# Nanobody designs against an Acinetobacter DUF4054 domain-containing protein

Target sequence: MNQESIMKVYEVGAFEKYEEGFHAFYRTLDKAKALRLCEKVQEHMLKIPKIDLSASDEEYKAHMEVCALTDKEFKNSTGVDLSLSDYANGFYEIQVHGFDLD

Starting nanobody, numbered sequentially along the chain: QVQLAESGGGLVQPGGSLRLSCSASGGDLRKYAMGWYRQAPGKQRELVASIDPYPDDNTNYADSVKGRFTISRDNVEKRVYLEMNNLKPEDTAVYYCNALNLSGRYWGQGTQVTVSS

Computed backbone of the complex, before any changes:
């Protein structure tokens, strides 16, 4: 068996730094594609508006509508279906991890 | 989904103390901004105390309760507390626990606090 037959898989995911660790949401054999997707996730996460406890029920519903539109834009741009608001808080870091498939 | 449950309400005399507790199932309270709201008869629901998501844990209080109420988070027991001291008849209300982050907002069913002679 030679080294050239070992395939590498790249996972894009969210690292939850306290207890749950890494949760992959995308896999590819193309490292450049994984890195570009990681950047796109980070870029679109910045579009999720902030909201706090003082928000009315109406304000919260409007926030969720913006989140849904942002997810739709992301899916249209990348082909990946992701709920960006799940990861846009301070508990997650978007990362790319590589693995050997043998 | 997160489900919240409040406990610790009751009847107390003016000047007395109570400690409310909020527990969660199906989630990690550390990831949420947590708040205690109250609603008195005929009034709108108001935020009385809040604590930012862990690890920041910054707290904020309504002016009417500053110095008397304390919100805290217990990461071992996965609970949020409201310590209420020097209670006044004006504090009589149903108290609700609320959890909020960018992707979810959840309410408890409430616990009654009555301050009366």
């Amino acid at each position: 068996m030679n080294q050239e037959s070992i395939m590498k898989v790249y996972e894009v995911g969210a690292f939850e730094k306290y207890e749950e660790g890494f949760h992959a949401f995308y896999r590819t054999l193309d490292k450049a594609k994984a890195l570009r997707l990681c950047e796109k996730v980070q870029e679109h996460m910045l579009k999720i508006p902030k909201i706090d406890l003082s928000a009315s029920d109406e304000e919260y519903k409007a926030h969720m509508e913006v989140c849904a539109l942002t997810d739709k834009e992301f899916k249209n741009s990348t082909g990946v279906d992701l709920s960006l608001s799940d990861y846009a808080n301070g508990f997650y870091e978007i990362q790319v991890h590589g693995f050997d498939l043998d | 989904q997160v489900q919240l449950a409040e406990s610790g309400g009751g009847l107390v005399q003016p000047g007395g103390s109570l400690r409310l507790s909020c527990s969660a199932s199906g989630g990690d309270l550390r990831k949420y901004a947590m708040g205690w709201y109250r609603q008195a008869p005929g009034k709108q629901r108001e935020l009385v105390a809040s604590i930012d998501p862990y690890p920041d844990d910054n707290t904020n209080y309504a002016d009417s309760v500053k110095g008397r109420f304390t919100i805290s988070r217990d990461n071992v027991e996965k609970r949020v507390y409201l310590e209420m001291n020097n209670l006044k008849p004006e504090d009589t209300a149903v108290y609700y626990c609320n959890a909020l982050n960018l992707s979810g907002r959840y309410w408890g069913q409430g616990t009654q606090v009555t301050v009366s002679s």

All structures and binding outcomes described here are computational predictions, and none was measured.

Design 1. Arg105Asp changed a CDR3 residue of the starting design, the first reference. The arginine hydrogen-bonded to the backbone of target Leu53 and Ala55, lay against target Tyr60 and bonded to it through its own main chain. Predicted binding was greatly reduced, and the mutation was dropped. No reliable complex emerged. Aspartate cannot donate the same side-chain hydrogen bonds, and its charge may be unwelcome near target Asp57.

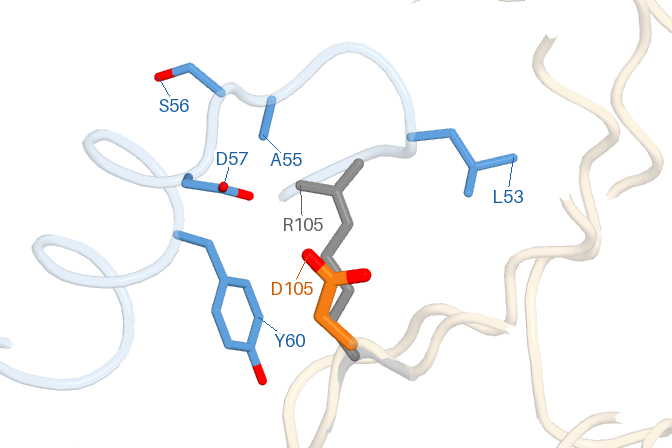
Arg105Asp overlaid on the starting pose near target Leu53, Ala55, Asp57 and Tyr60, with the old side chain gray, the new one orange and target residues blue. The close-ups each come from a single predicted structure, whose polar contacts are dashed; the text follows the consensus of the predictions, so the two can differ.

Design 2. Asn98Lys lengthened a CDR3 side chain that only grazed target Leu53. The design ranked higher and became the reference. Lys98 rested against Leu53 and hydrogen-bonded to its backbone, probably because lysine has the reach that asparagine lacked. Binder Arg105 also traded its bond to Leu53 for a salt bridge with target Asp57, while binder Leu100 lost touch with target Asp52 and Tyr60.

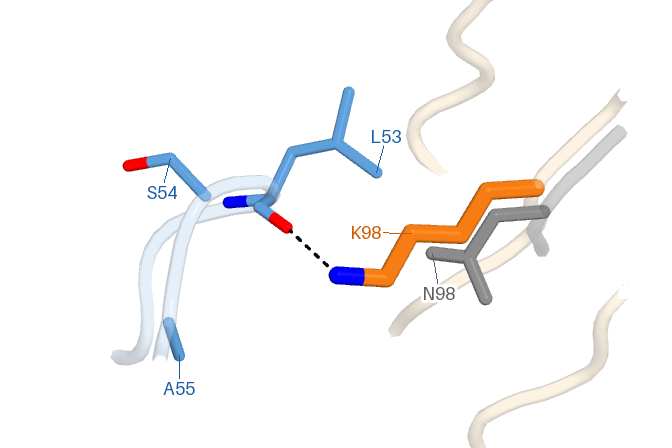
Asn98Lys beside target Leu53, Ser54 and Ala55.

Design 3. Ser50Ala and Pro55Ser in CDR2 were combined with Leu100Arg in CDR3. Ser50 and Pro55 had brushed target Leu53 and Tyr18, respectively, and Leu100 sat against target Ile51 and Leu53. The set was predicted to weaken binding severely and was discarded. The binding mode was uncertain. Placing a charge against two aliphatic side chains is a plausible cause, although the CDR2 mutations may have contributed.

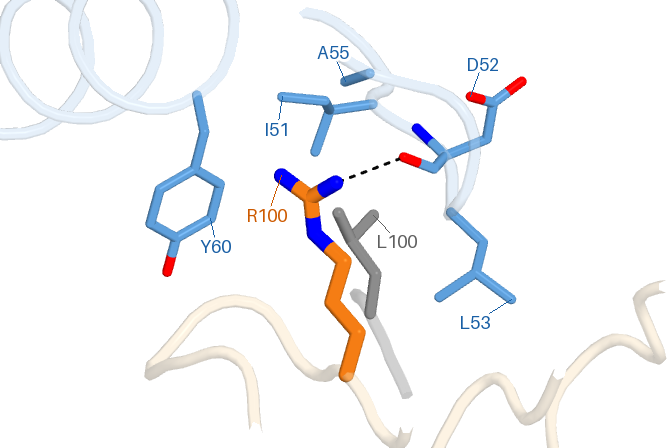
Leu100Arg with target Ile51, Asp52, Leu53, Ala55 and Tyr60.

Design 4. Ser103Arg replaced a small CDR3 residue that touched target Ser85 and Asp86 and hydrogen-bonded to target Asn89. It ranked far lower, so the reference stood. The model could not place the nanobody with confidence. Despite the nearby acid, this version of the loop may have been unable to accommodate so long a side chain.

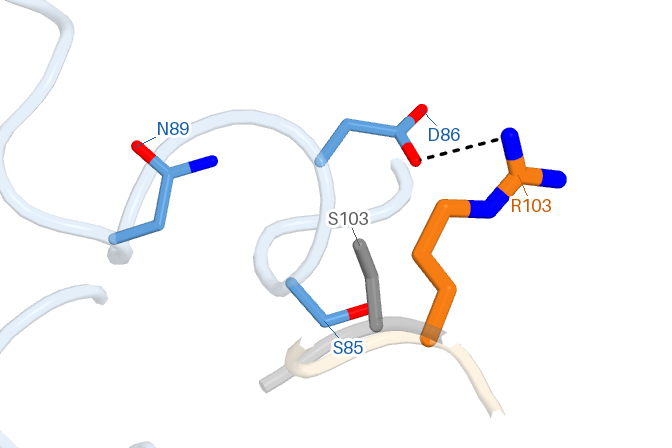
Ser103Arg near target Ser85, Asp86 and Asn89.

Design 5. Leu102Asn put an amide where the CDR3 leucine had contacted target Ile48, Lys50, Ala88 and Asn89, with its main chain bonded to target His63 and Asn89. Predicted binding was essentially unchanged, and the mutation was not kept. Asn102 hydrogen-bonded to His63 and the Ala88 backbone and touched target Ser85. The polar contacts apparently made up for the lost hydrophobic packing.

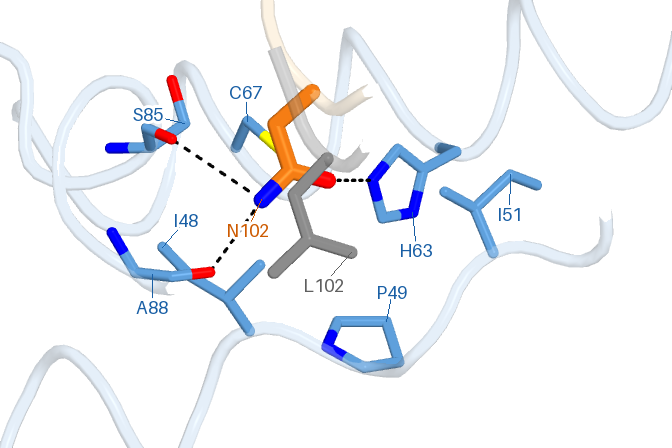
Leu102Asn among target Ile48, His63, Ser85 and Ala88.

Design 6. Tyr54His, Pro55Leu and Leu100Phe were made together. Binder Tyr54 had packed and made a main-chain hydrogen bond with target Tyr18, which Pro55 scarcely reached, and Leu100 contacted target Ile51 and Leu53. This design underperformed badly in silico and was set aside. It gave no dependable pose. Phenylalanine may have been too bulky for the site, or the altered CDR2 may have fitted Tyr18 poorly.

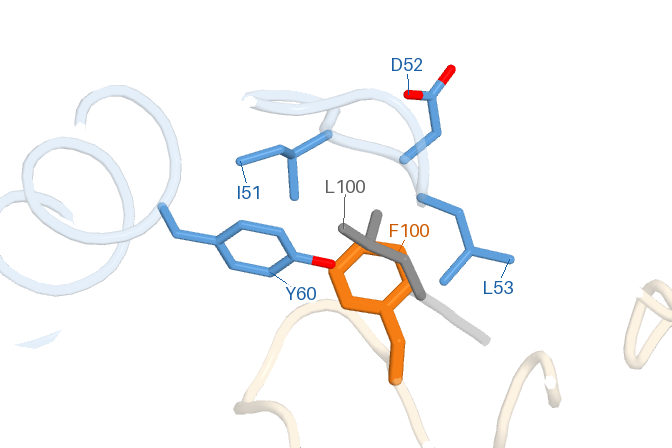
Leu100Phe with target Ile51, Asp52, Leu53 and Tyr60.

Design 7. Lys31Ile and Asp56Ser accompanied the reversion Lys98Asn. In CDR1, Lys31 had formed salt bridges with target Glu16 and Glu20 and lain against target Tyr18 and Phe91. Asp56 had no lasting target contact, and Lys98 held target Leu53. The design was predicted to bind more weakly and was not adopted. Ile31 retained only Phe91, Ser56 stayed clear of the target, and Asn98 hardly met Leu53. Undoing design 2 could explain the decline, and the lost salt bridges may have added to it.

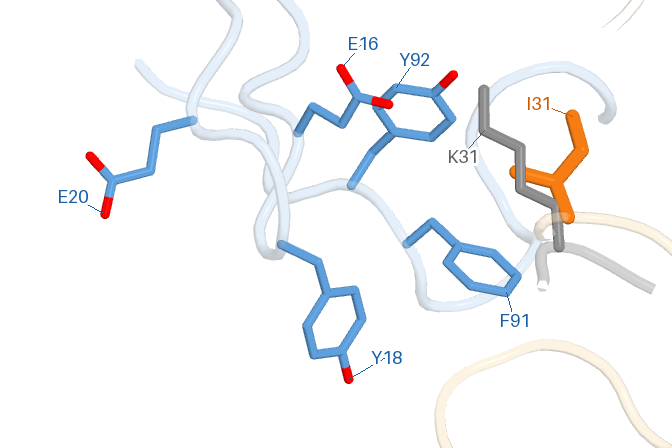
Lys31Ile near target Glu16, Tyr18, Glu20, Phe91 and Tyr92.

Design 8. Arg30Met, Lys31Leu and Leu100Ala removed two CDR1 charges and shortened a CDR3 side chain. Arg30 had paired with target Glu19 and touched target Tyr18. Lys31 had paired with target Glu16 and Glu20 beside the aromatic residues, and Leu100 had met target Ile51 and Leu53. Predicted binding was sharply reduced, leaving the reference in place. No convincing complex formed in the model. Lost charge pairing and lost hydrophobic packing are both plausible causes, and this design could not separate them.

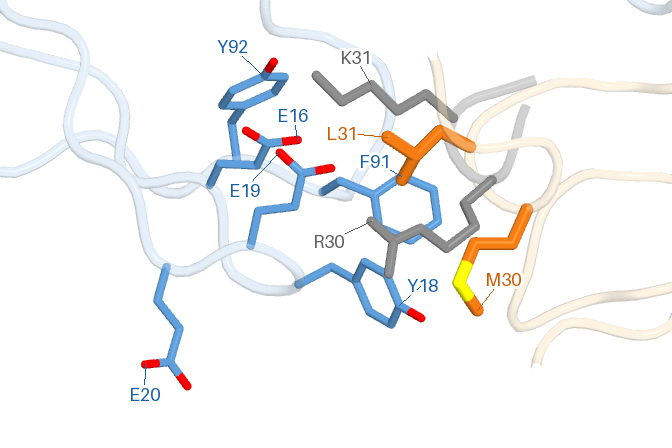
Arg30Met and Lys31Leu by target Glu16, Tyr18, Glu19, Glu20, Phe91 and Tyr92.

Design 9. Asn101Tyr enlarged a CDR3 residue that rested on target Asn89. It ranked much lower and was dropped. Tyr101 touched target Asp86 and hydrogen-bonded to its backbone, but binder Leu102 lost target Ile48 and Lys50, and binder Lys31 lost its salt bridge with target Glu16. The ring probably gained its contacts by displacing its neighbors.

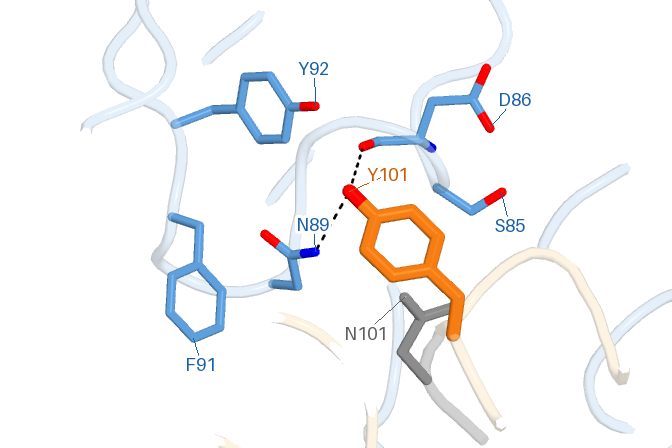
Asn101Tyr near target Ser85, Asp86, Asn89, Phe91 and Tyr92.

Design 10. Asp57Tyr changed a binder CDR2 residue that had no stable contact with the target. Predicted binding was improved, and this became the reference. Tyr57 made no stable contact either. Binder Asp28 and Arg30 gained packing on target Phe91, while binder Lys31 lost target Glu16. The contacts do not clearly explain the gain, though removing a negative charge may help against an acidic target.

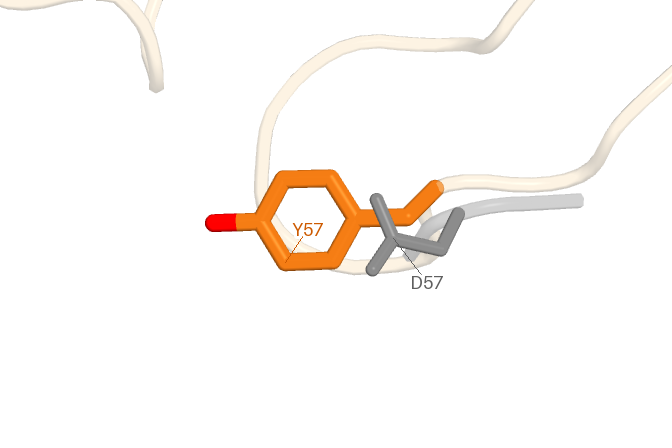
Asp57Tyr on the binder, with no target residue close enough to be drawn.

Design 11. Leu102Asn was tried again, now alongside Tyr57. The leucine had touched target Ile48, Lys50, Ser85, Ala88 and Asn89, with a main-chain bond to target His63. The design ranked about level with the reference and did not replace it. Asn102 hydrogen-bonded to His63 and Asn89 and stayed against Ser85. As in design 5, polar bonding seemed a roughly even exchange for hydrophobic contact.

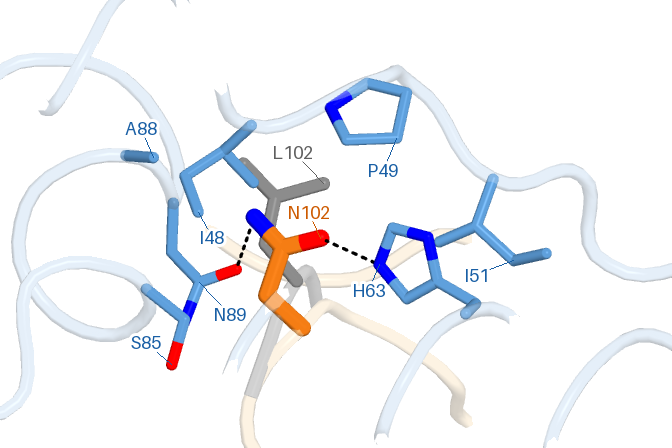
Leu102Asn among target Ile48, His63, Ser85, Ala88 and Asn89.

Design 12. Asp56Asn, Leu102Asn and Ser103Arg were combined. Binder Asp56 made no regular target contact, Leu102 occupied the site between target Ile48, His63 and Asn89, and Ser103 touched target Ser85 and hydrogen-bonded to target Asp86. The design outperformed the reference in silico, and all three mutations were carried forward. Arg103 formed a salt bridge with Asp86, Asn102 bonded to His63 and the Ser85 backbone, and Asn56 remained off the interface. Ser103Arg alone had ranked far lower in design 4, so its effect evidently depended on context. Asn102 may have let the loop position the arginine, but Asn56 and Tyr57 also differed, and no single mutation can be credited.

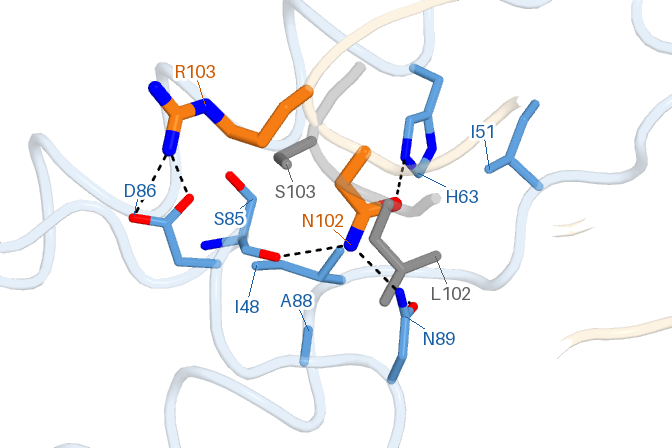
Leu102Asn and Ser103Arg with target Ile48, His63, Ser85, Asp86 and Asn89.

Design 13. Asp28Thr neutralized a CDR1 residue that touched target Glu19 and lay near the like charges of both Glu19 and Glu16. The mutation was predicted to weaken binding substantially and was not retained. Thr28 hydrogen-bonded to Glu19, but the salt bridge from framework Lys78 to Glu19 disappeared, as did the packing of binder Lys31 on target Tyr92. Despite the apparent repulsion, Asp28 may help arrange the basic residues around it.

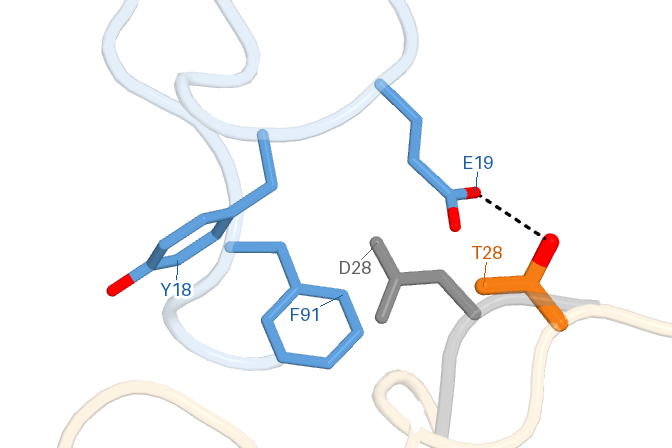
Asp28Thr beside target Tyr18, Glu19 and Phe91.

Design 14. Gly104Asn added a side chain where the CDR3 backbone hydrogen-bonded to target Tyr60. The design was predicted to bind far more weakly, and glycine stayed. Asn104 lost that bond and barely reached Tyr60, and binder Arg30 and Lys31 lost packing on target Phe91 and Tyr92, respectively. Glycine probably permits a close approach or backbone turn that asparagine could not reproduce.

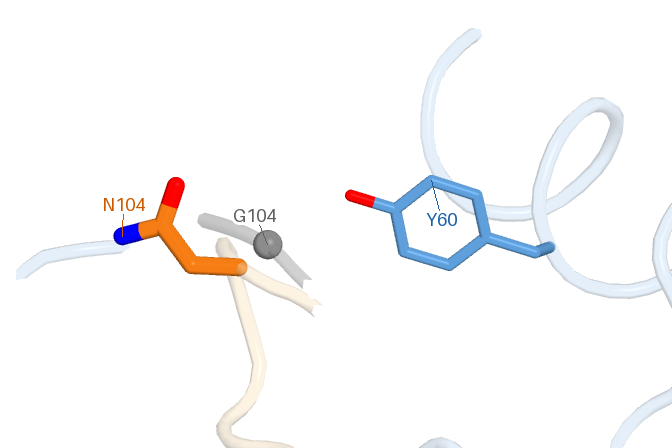
Gly104Asn next to target Tyr60.

Design 15. Arg105Ala truncated the CDR3 residue that lay against target Tyr60 and formed a salt bridge with target Asp57. It underperformed by a wide margin in silico and was discarded. Ala105 still touched Tyr60 and bonded to it through the main chain, but the salt bridge was gone, and binder Lys98 lost its hydrogen bond to target Leu53. Together with design 1, this suggested that the long, basic side chain itself matters.

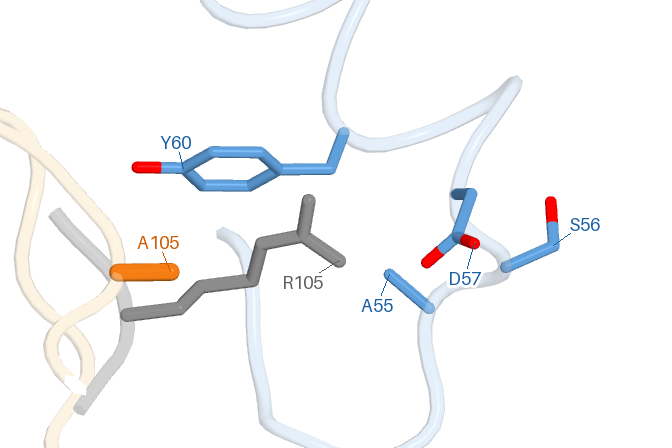
Arg105Ala with target Ala55, Ser56, Asp57 and Tyr60.

Design 16. Asp28Asn, Gly35Val and Leu100Thr were introduced together. Binder Asp28 had sat by target Glu16 and Glu19, Gly35 had skimmed target Leu53, and Leu100 had contacted target Ile51, Leu53 and Tyr60. The design ranked far lower and was not kept. Its pose was too uncertain to interpret. Valine may have crowded Leu53 and threonine may have underfilled the hydrophobic site, while design 13 had already shown position 28 to be sensitive.

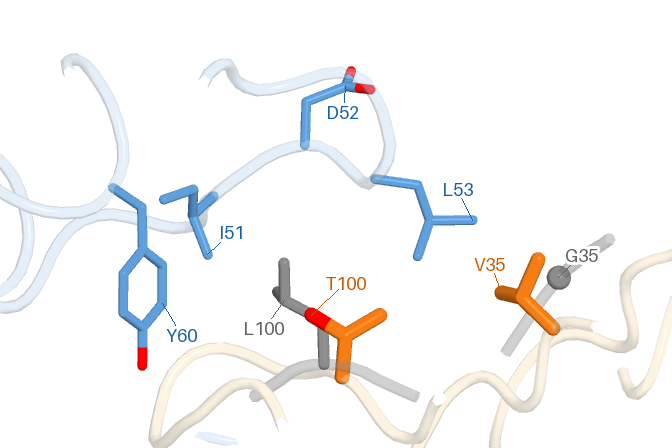
Gly35Val and Leu100Thr near target Ile51, Asp52, Leu53 and Tyr60.

Design 12 was the best overall, carrying Asp56Asn, Asp57Tyr, Asn98Lys, Leu102Asn and Ser103Arg. It ranked far higher than the starting design, and its interface was predicted with confidence.

Final sequence: QVQLAESGGGLVQPGGSLRLSCSASGGDLRKYAMGWYRQAPGKQRELVASIDPYPNYNTNYADSVKGRFTISRDNVEKRVYLEMNNLKPEDTAVYYCKALNNRGRYWGQGTQVTVSS

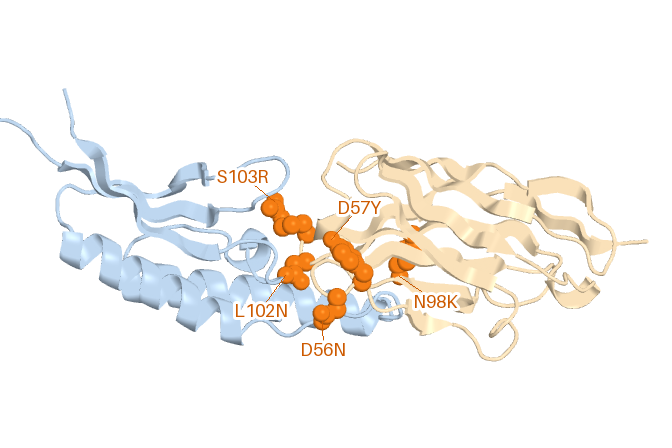
The final complex, with the target pale blue, the binder pale orange and side chains that differ from the start as orange spheres.

The predictions favor a binder that encloses target Leu53, using Ala33, Tyr37, Ser50, Lys98 and Leu100, with Tyr37 and Lys98 also bonding to its backbone. Leucine appears the safest choice at binder position 100: every design that replaced it ranked far lower, although each carried other mutations. Around target Tyr60 and Asp57, the models prefer glycine at binder position 104 and arginine at 105. Binder position 102 accepted leucine or asparagine beside target His63. Arginine at 103 paired with target Asp86, but was favored only in the presence of Asn102, Asn56 and Tyr57.

At the target's other patch, Glu19 and Glu20 were met by binder Lys78 and Lys31, while target Tyr18, Phe91 and Tyr92 supplied packing for binder Arg30, Lys31 and Tyr54. Long basic side chains seem suited to this mix of acids and aromatic rings. The better-ranked designs also shed acidic residues from CDR2, away from the contact surface. The predictions argue against a bulky ring at binder position 101, a side chain at 104, a short or acidic residue at 105, and replacing Asp28 merely because its charge looks mismatched.